# Nanobody variants against an Acer S-protein homolog

The target is an S-protein homolog from Acer: MVAGSIFSGKTTIFIKNNFHSNANSLYVHCRSKDDDIGEHWLDVGQTIAWSFHENAWSTTLFHCYAQWGNQKKYFNAYEYEGTTKNCCVDKGRVTWVLEENGLRAIETNPEKKPQDQDEELTKLNWD

The starting nanobody, numbered sequentially along its chain, is: QVQLVESGGGLVQAGGSLRLSCAASGRTISKATVGWFRRAPGKEREFVATISADGDTTFYTDSVKGRFTISRDHAKNTVSLQMNSLRPEDTAVYYCAAHGKIVVYFDANLYDYWGQGTRVTVSA

This is the structural model for those sequences.
């Protein structure tokens, strides 16, 4: 029986505007070495998502910039360096919830009951 | 000058199946992320399904999961929506929509190109 590759898993990243005001659009721009996800201006509740396969040499990094009015942040939506695992490696689906109080990375496990599906992996503050 | 054309709509009894197709005139659809939306009488368009340009990212609204499948046909340069186990509440005009970004969107307002729609009627 052929085991699945430990280097070929698909990861999906969501970025969601969870602010409670549309006084500003949420600007987000994410990039890796190989992919530019593009500039996006999101209204409340809008979400972008993309999938990628982790490379065998553990070099995938999505570097992001987000801005809502005067709130700004550079952050890594996904970071894997060598054997060092940062957010959000080995997670199949991760949602970055961007809101007034910060940026939260949430892992959703669809095999659990709805009330138990989400786990907060990390929280960042706006600059 | 991108024009999207839907086909495959029609009348079907509950429990039946239909396959919708979306093609782009003048350009390949293979570089576009495609979504299916539907509008029931008296309602706003709602998200049904989406597939990214590379085909790796798909999403479905909850009410169609397990019954509908979105896929790409690279040979025919089309995107299809296979609709199984149809219910009367699936009755709507179905629209395909597209944009050139590599991400998927769930909000109709973020899609740049739209077809004219194809009507699906599911009788009890």
């Amino acid at each position: 029986m052929v085991a699945g590759s430990i280097f070929s898993g698909k990861t999906t990243i969501f970025i969601k505007n969870n602010f409670h005001s549309n006084a500003n659009s949420l600007y987000v721009h994410c990039r890796s070495k190989d992919d530019d996800i593009g500039e996006h201006w999101l209204d409340v509740g809008q979400t972008i998502a993309w999938s990628f396969h982790e490379n065998a040499w553990s070099t995938t990094l999505f570097h992001c910039y987000a801005q809502w009015g005067n709130q700004k942040k550079y952050f890594n939506a996904y970071e894997y360096e060598g054997t060092t695992k940062n957010c959000c490696v080995d997670k199949g689906r991760v949602t970055w919830v961007l809101e007034e109080n910060g940026l939260r990375a949430i892992e959703t496990n669809p095999e659990k009951k709805p009330q138990d599906q989400d786990e907060e992996l990390t929280k960042l503050n706006w600059d | 000058q991108v024009q999207l054309v839907e086909s495959g709509g029609g009348l079907v009894q509950a429990g039946g199946s239909l396959r919708l197709s979306c093609a782009a005139s003048g350009r390949t659809i293979s570089k576009a992320t495609v979504g299916w939306f539907r509008r029931a009488p008296g309602k706003e368009r709602e998200f049904v399904a989406t597939i990214s340009a590379d085909g790796d990212t798909t999403f479905y609204t909850d009410s169609v999961k397990g019954r509908f499948t979105i896929s790409r046909d690279h040979a025919k340069n089309t995107v299809s929506l296979q609709m199984n186990s149809l219910r009367p509440e699936d009755t709507a005009v179905y629209y395909c929509a597209a944009h050139g970004k590599i991400v998927v969107y769930f909000d109709a307002n973020l899609y740049d190109y739209w077809g004219q729609g194809t009507r699906v009627t599911v009788s009890a």

All structures here, and all verdicts on whether binding rises or falls, are computed rather than measured.

## CDR3 on the target's strands

The first round makes Val103→Ile/Leu110→Asp in CDR3 of the starting nanobody, our initial working design. Val103 rests against the target's Ile37, His40 and Ile48, and Leu110 against its Gln46. According to the prediction, the variant binds far worse. No reliable pose emerges, so the damage could come from crowding at 103, charge at 110, or both.

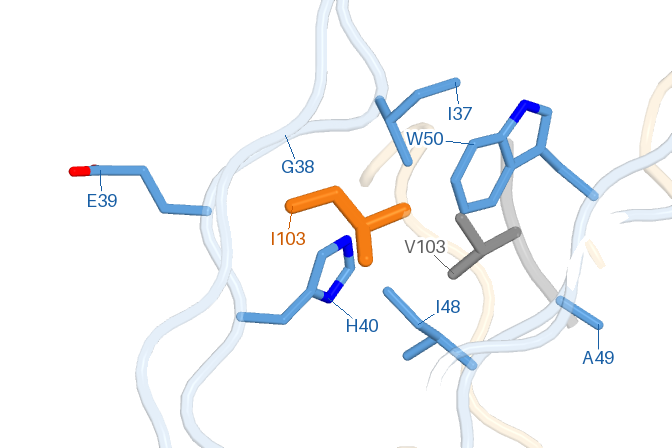
Val103→Ile overlaid on the earlier pose, with the old side chain gray, the new one orange, and target residues including Ile37, His40 and Ile48 blue. The close-ups each come from a single predicted structure, whose polar contacts are dashed; some don't hold up in repeat predictions, and the text doesn't count them.

Phe106→Leu removes a ring that lies on the target's Phe14, Thr47 and Ala49. Between this variant and the working design, the predicted advantage goes heavily to the working design. The variant cannot be placed with confidence; leucine probably covers this patch less well than a flat ring.

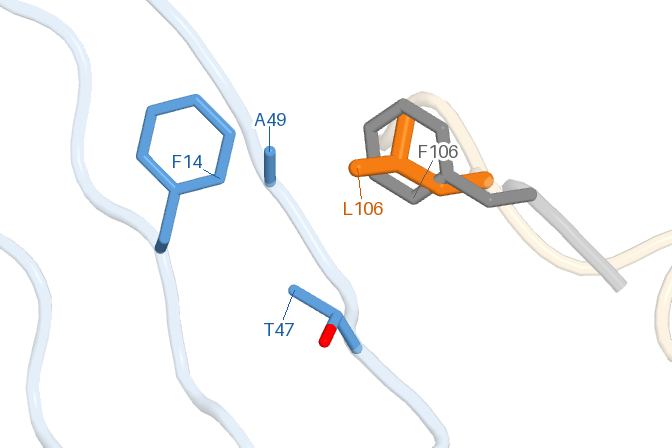
Phe106→Leu beside target Phe14, Thr47 and Ala49.

Tyr105→Phe takes the hydroxyl off a residue that hydrogen-bonds to the target's His40 and packs against His40 and Ile48. With this replacement, the nanobody ends up binding far worse in the model. There is no trustworthy pose, but so small a change suggests that the hydrogen bond matters.

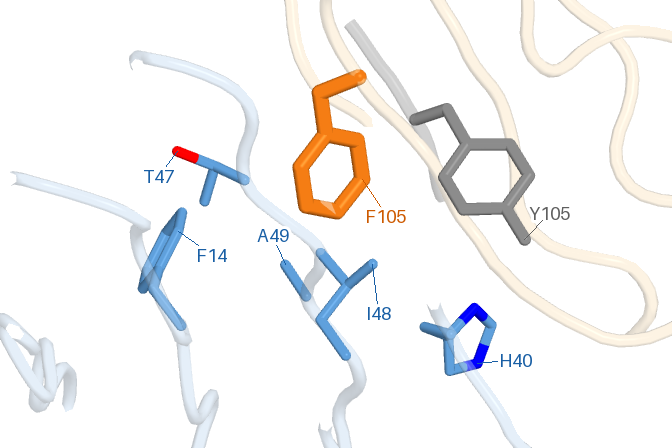
Tyr105→Phe overlaid on the earlier pose, near target His40 and Ile48.

Tyr105→Leu takes both ring and hydroxyl away from the same target pair, His40 and Ile48. If I had to sum up the prediction in a word, it would be worse, and by a long way. The pose is again uncertain, and hydrophobicity alone seems insufficient here.

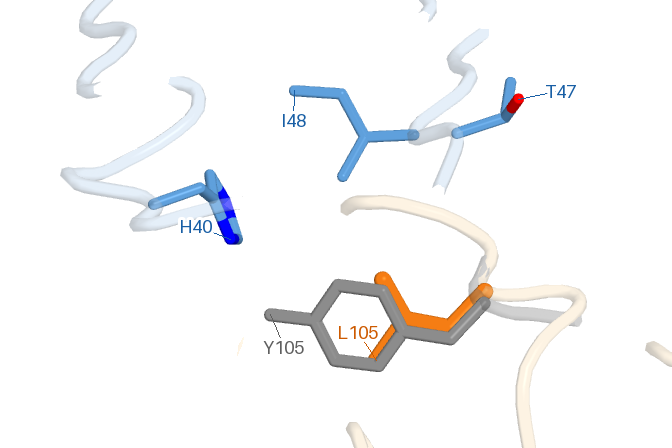
Tyr105→Leu with target His40, Thr47 and Ile48.

Asp107→Asn neutralizes a residue that touches and hydrogen-bonds to the target's Gln46. This form is predicted to grip far less tightly, and it finds no convincing pose. An amide may be a poorer acceptor for glutamine than a carboxylate, or the charge may help shape the loop.

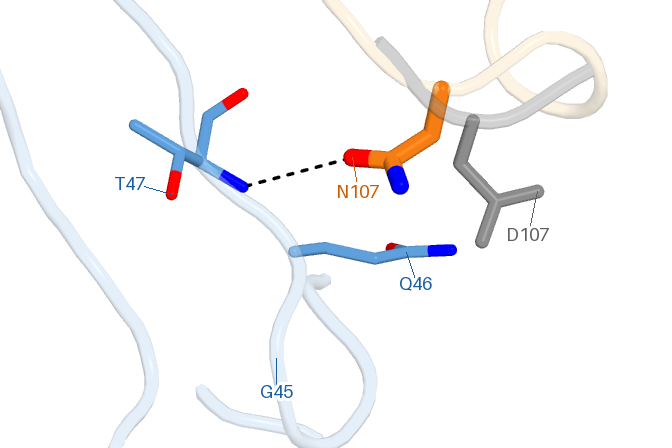
Asp107→Asn next to target Gly45, Gln46 and Thr47.

## CDR2 and the flanks of CDR3

In CDR2, Thr57→Leu replaces a residue that hydrogen-bonds to the backbone of the target's Ser51. According to the prediction, the variant binds worse than the working design. Its placement is unresolved, though I suspect a larger, nonpolar side chain sits poorly so near the strand.

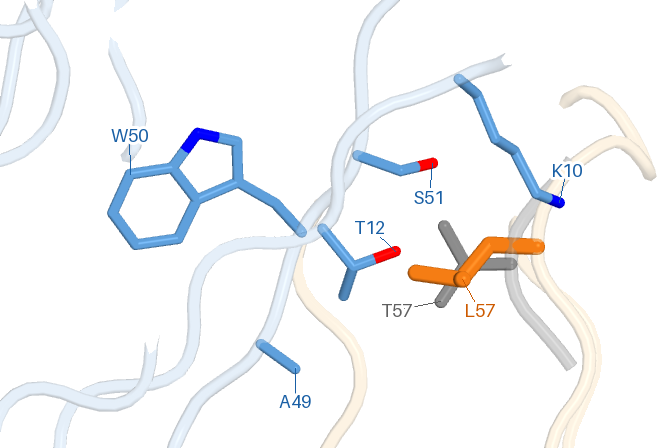
Thr57→Leu near target Lys10, Thr12 and Ser51.

Next comes Lys101→Asn/Ile102→Glu/Val104→Leu. Lys101 hydrogen-bonds to the target's Glu39 backbone and leans on its His40, while Ile102 touches its Ile37. Val104 contacts target Ala49 and pairs with it backbone to backbone. Against the working design, the predicted advantage goes to the variant, and all three replacements carry forward.

Asn101 has no stable contact, Glu102 only grazes target Ala49, and Leu104 keeps both of valine's interactions. The pose shifts: the nanobody's Asp54 gains a salt bridge to target Lys10, and its Asn109 a hydrogen bond to target Gln46. Meanwhile its Asp56 loses a backbone hydrogen bond to target Lys10, Thr57 its bond to the target's Ser51 backbone, and Phe59 its contact with target Ala49. Extra bulk at 104 may help, but this round isolates nothing.

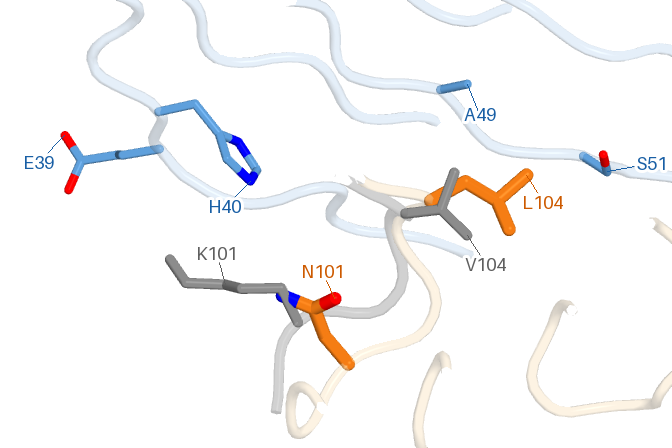
Val104→Leu and Lys101→Asn with target Glu39, His40, Ala49 and Ser51.

Thr57→Val/Tyr105→Ser alters both loops. Thr57 now hydrogen-bonds to the target's Lys10 and Ser51 and rests on the latter, while Tyr105 still holds the target's His40 and Ile48. As for this pair, the nanobody ends up with far weaker computed binding and no dependable pose. Losing the tyrosine could be enough to explain that, so valine cannot be judged separately.

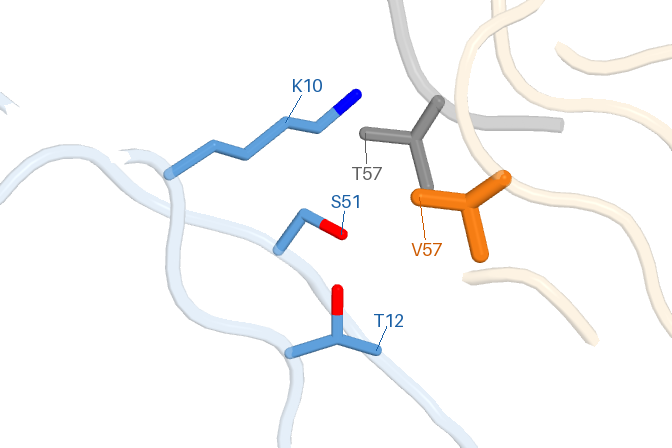
Thr57→Val among target Lys10, Thr12 and Ser51.

Thr57→Gln offers a longer polar side chain to those same target partners, Lys10 and Ser51. In a word, the prediction is worse, and greatly so. Without a credible pose I can only infer, from this and leucine, that the position prefers something short.

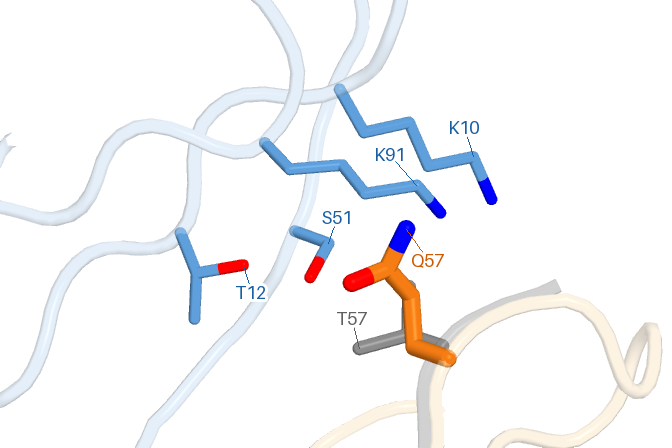
Thr57→Gln with target Lys10, Thr12, Ser51 and Lys91.

Glu102→Lys/Leu110→Phe changes one residue that skims the target's Ala49 and another that lies on its Gln46. This form is expected to grip more tightly, and it becomes the working design. Lys102 makes a salt bridge with Asp35 in a target loop, and Phe110 covers target Leu42 as well as Gln46, although the nanobody's Asn109 loses its hydrogen bond. Both charge pairing and broader packing plausibly contribute.

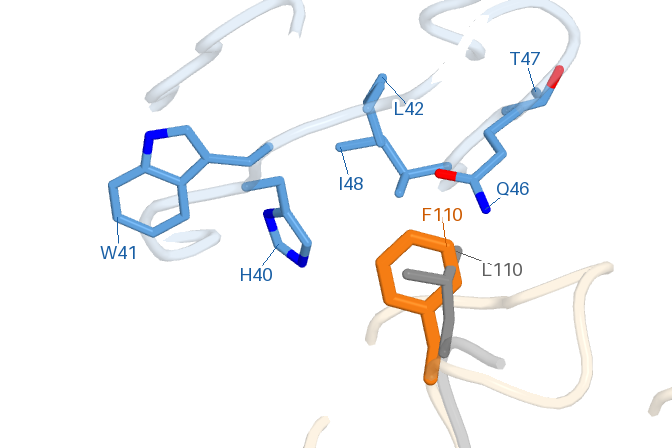
Leu110→Phe beside target residues including Leu42 and Gln46.

## Around the target's Lys10 and His53

Asp54→Lys reverses the charge of a CDR2 residue that, in the current working design, has no persistent target contact. According to the prediction, the variant binds worse. Lys54 just brushes target His53, while Thr57 gains a hydrogen bond to target Lys10 and Lys102 adds packing against target Asp35. These contacts do not explain the loss, though a positive charge near the target's lysine may be unwelcome.

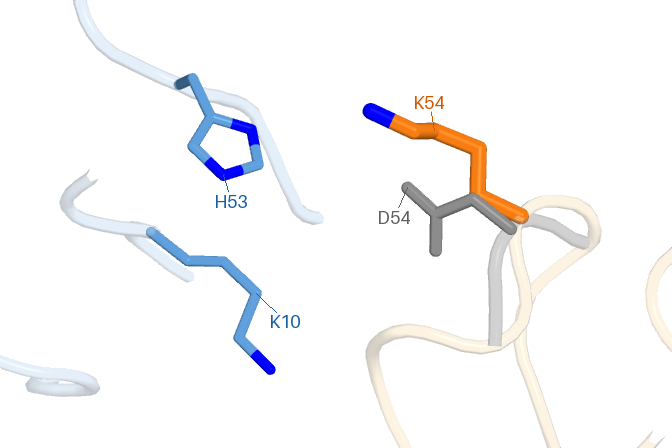
Asp54→Lys near target Lys10 and His53.

Asp56→Gln replaces a residue that at this stage only lightly touches the target's Lys10 and His53. Set against the variant, the working design has the computed advantage. Yet Gln56 lies against target Lys10 and hydrogen-bonds to target His53, so added contacts need not help. As at 54, the negative charge may be worth keeping.

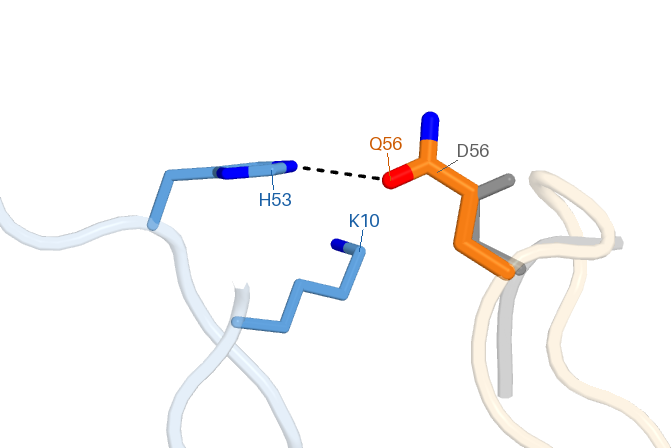
Asp56→Gln with target Lys10 and His53.

## The strand surface from Phe14 to Leu42

Phe59→Leu/Lys102→Ala/Phe106→Leu trims three side chains. Phe59 covers the target's Thr12, Phe14 and Arg93, Lys102 pairs with its Asp35, and Phe106 sits on its Phe14, Thr47 and Ala49. Here the nanobody ends up binding far worse in the model. Leu59 keeps only target Phe14, Ala102 has no lasting partner, and Leu106 scarcely reaches target Thr47. The nanobody's Val103 also leaves target His40. The losses probably add up, although Phe106→Leu was already very costly alone.

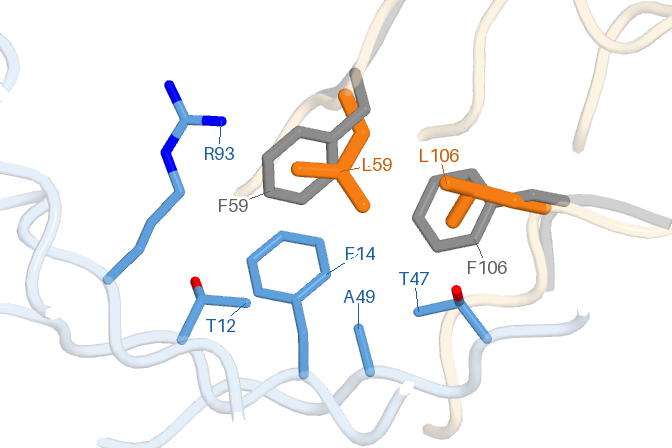
Phe59→Leu and Phe106→Leu with target Thr12, Phe14, Thr47, Ala49 and Arg93.

Leu104→Phe enlarges the residue that packs against and shares a backbone hydrogen bond with the target's Ala49. My one word for this prediction would be better, and the replacement is kept. Phe104 preserves both interactions and also reaches target Trp50. That aromatic contact seems to outweigh the loss of the hydrogen bond from the nanobody's Thr57 to target Ser51.

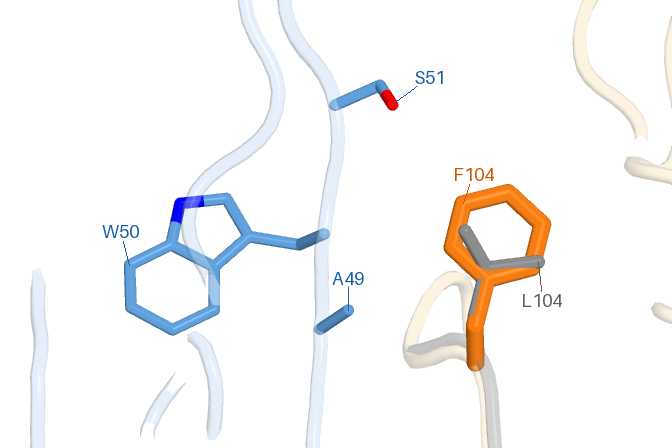
Leu104→Phe alongside target Ala49, Trp50 and Ser51.

Val103→Asp/Tyr105→Pro/Phe106→Thr changes the middle of CDR3. The first two residues sit on the target's His40 and Ile48, and the third on its Phe14, Thr47 and Ala49. This form is predicted to grip far less tightly, with no well-defined pose. It probably puts a charge against a hydrophobic surface while removing two useful rings, and proline may distort the neighboring backbone pairing.

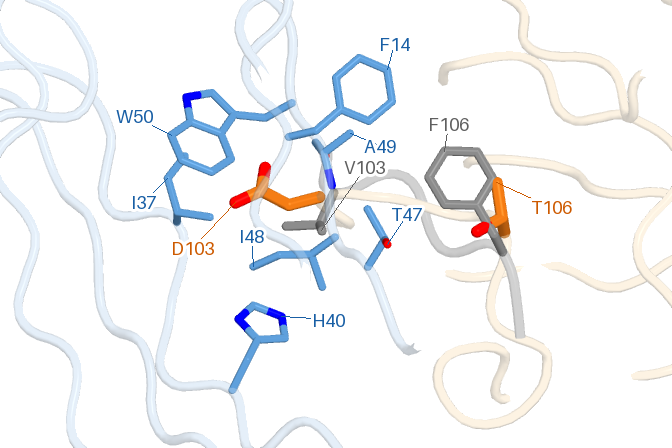
Val103→Asp and Phe106→Thr overlaid on the earlier pose, near target Phe14, His40, Ile48 and Ala49.

Phe104→Val puts the starting residue back in place of the ring that touches the target's Ala49 and Trp50. According to the prediction, the variant binds far worse than the working design. Valine keeps the backbone bond and packing with target Ala49 but misses Trp50, which supports the idea that reaching the tryptophan matters.

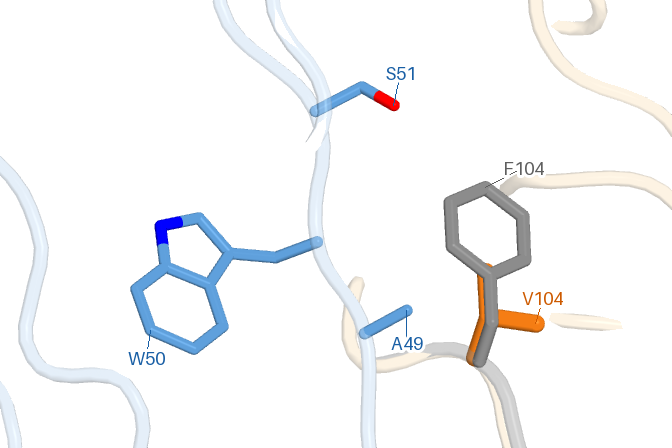
Phe104→Val with target Ala49, Trp50 and Ser51.

Phe110→Asp substitutes a carboxylate for the ring lying on the target's Leu42 and Gln46. In this comparison, the working design holds a large predicted advantage. Asp110 makes no sustained contact. In CDR2, Asp54 gains a salt bridge to target Lys10, and Asp56 trades its backbone hydrogen bond to that lysine for packing. Neither apparently makes up for the lost hydrophobic cover.

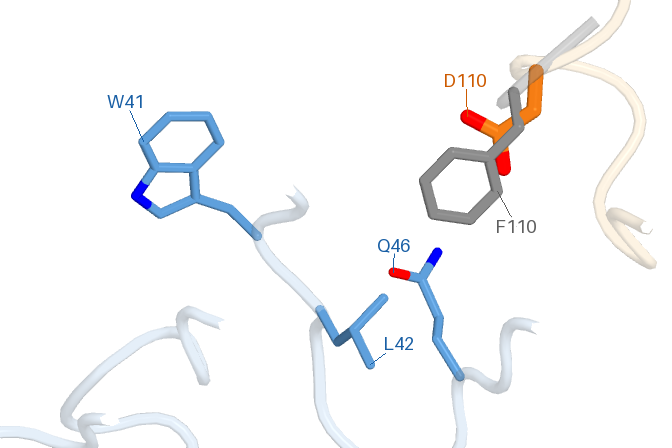
Phe110→Asp beside target Trp41, Leu42 and Gln46.

## The whole interface

The best-ranked design carries Lys101→Asn/Ile102→Lys/Val104→Phe/Leu110→Phe relative to the start. It is predicted to bind far better than the starting nanobody, with a confidently modelled interface.

Its sequence is: QVQLVESGGGLVQAGGSLRLSCAASGRTISKATVGWFRRAPGKEREFVATISADGDTTFYTDSVKGRFTISRDHAKNTVSLQMNSLRPEDTAVYYCAAHGNKVFYFDANFYDYWGQGTRVTVSA

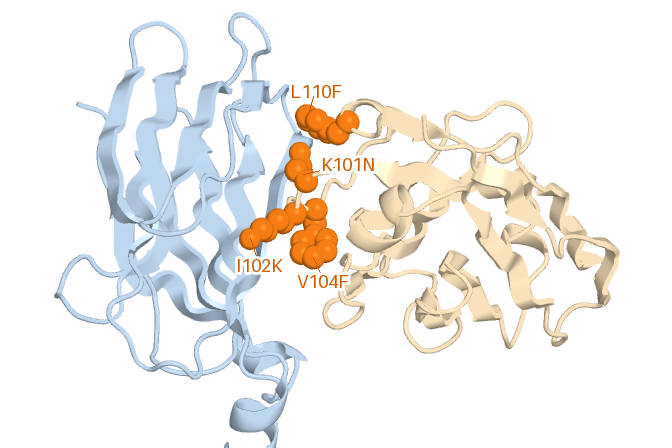
The final complex, with the target pale blue, the nanobody pale orange, and side chains that differ from the start as orange spheres.

The predictions favor a CDR3 that pairs its backbone with the target's Ala49 and spreads aromatic rings over the surrounding strands. That means phenylalanine at 104 for target Trp50, at 106 for target Phe14, Thr47 and Ala49, and at 110 for target Leu42 and Gln46. At 105 they favor tyrosine, hydroxyl included, for target His40 and Ile48, and at 107 aspartate beside target Gln46. The nanobody's Val103, Phe59 and Lys102, the last paired with target Asp35, also look useful, though none was tested alone.

In CDR2, the predictions favor a short threonine at 57 and aspartates at 54 and 56, near the target's Lys10. They argue against lengthening 57, giving up any of the three aspartates, placing an acid on the hydrophobic patches, or trading the rings for smaller side chains.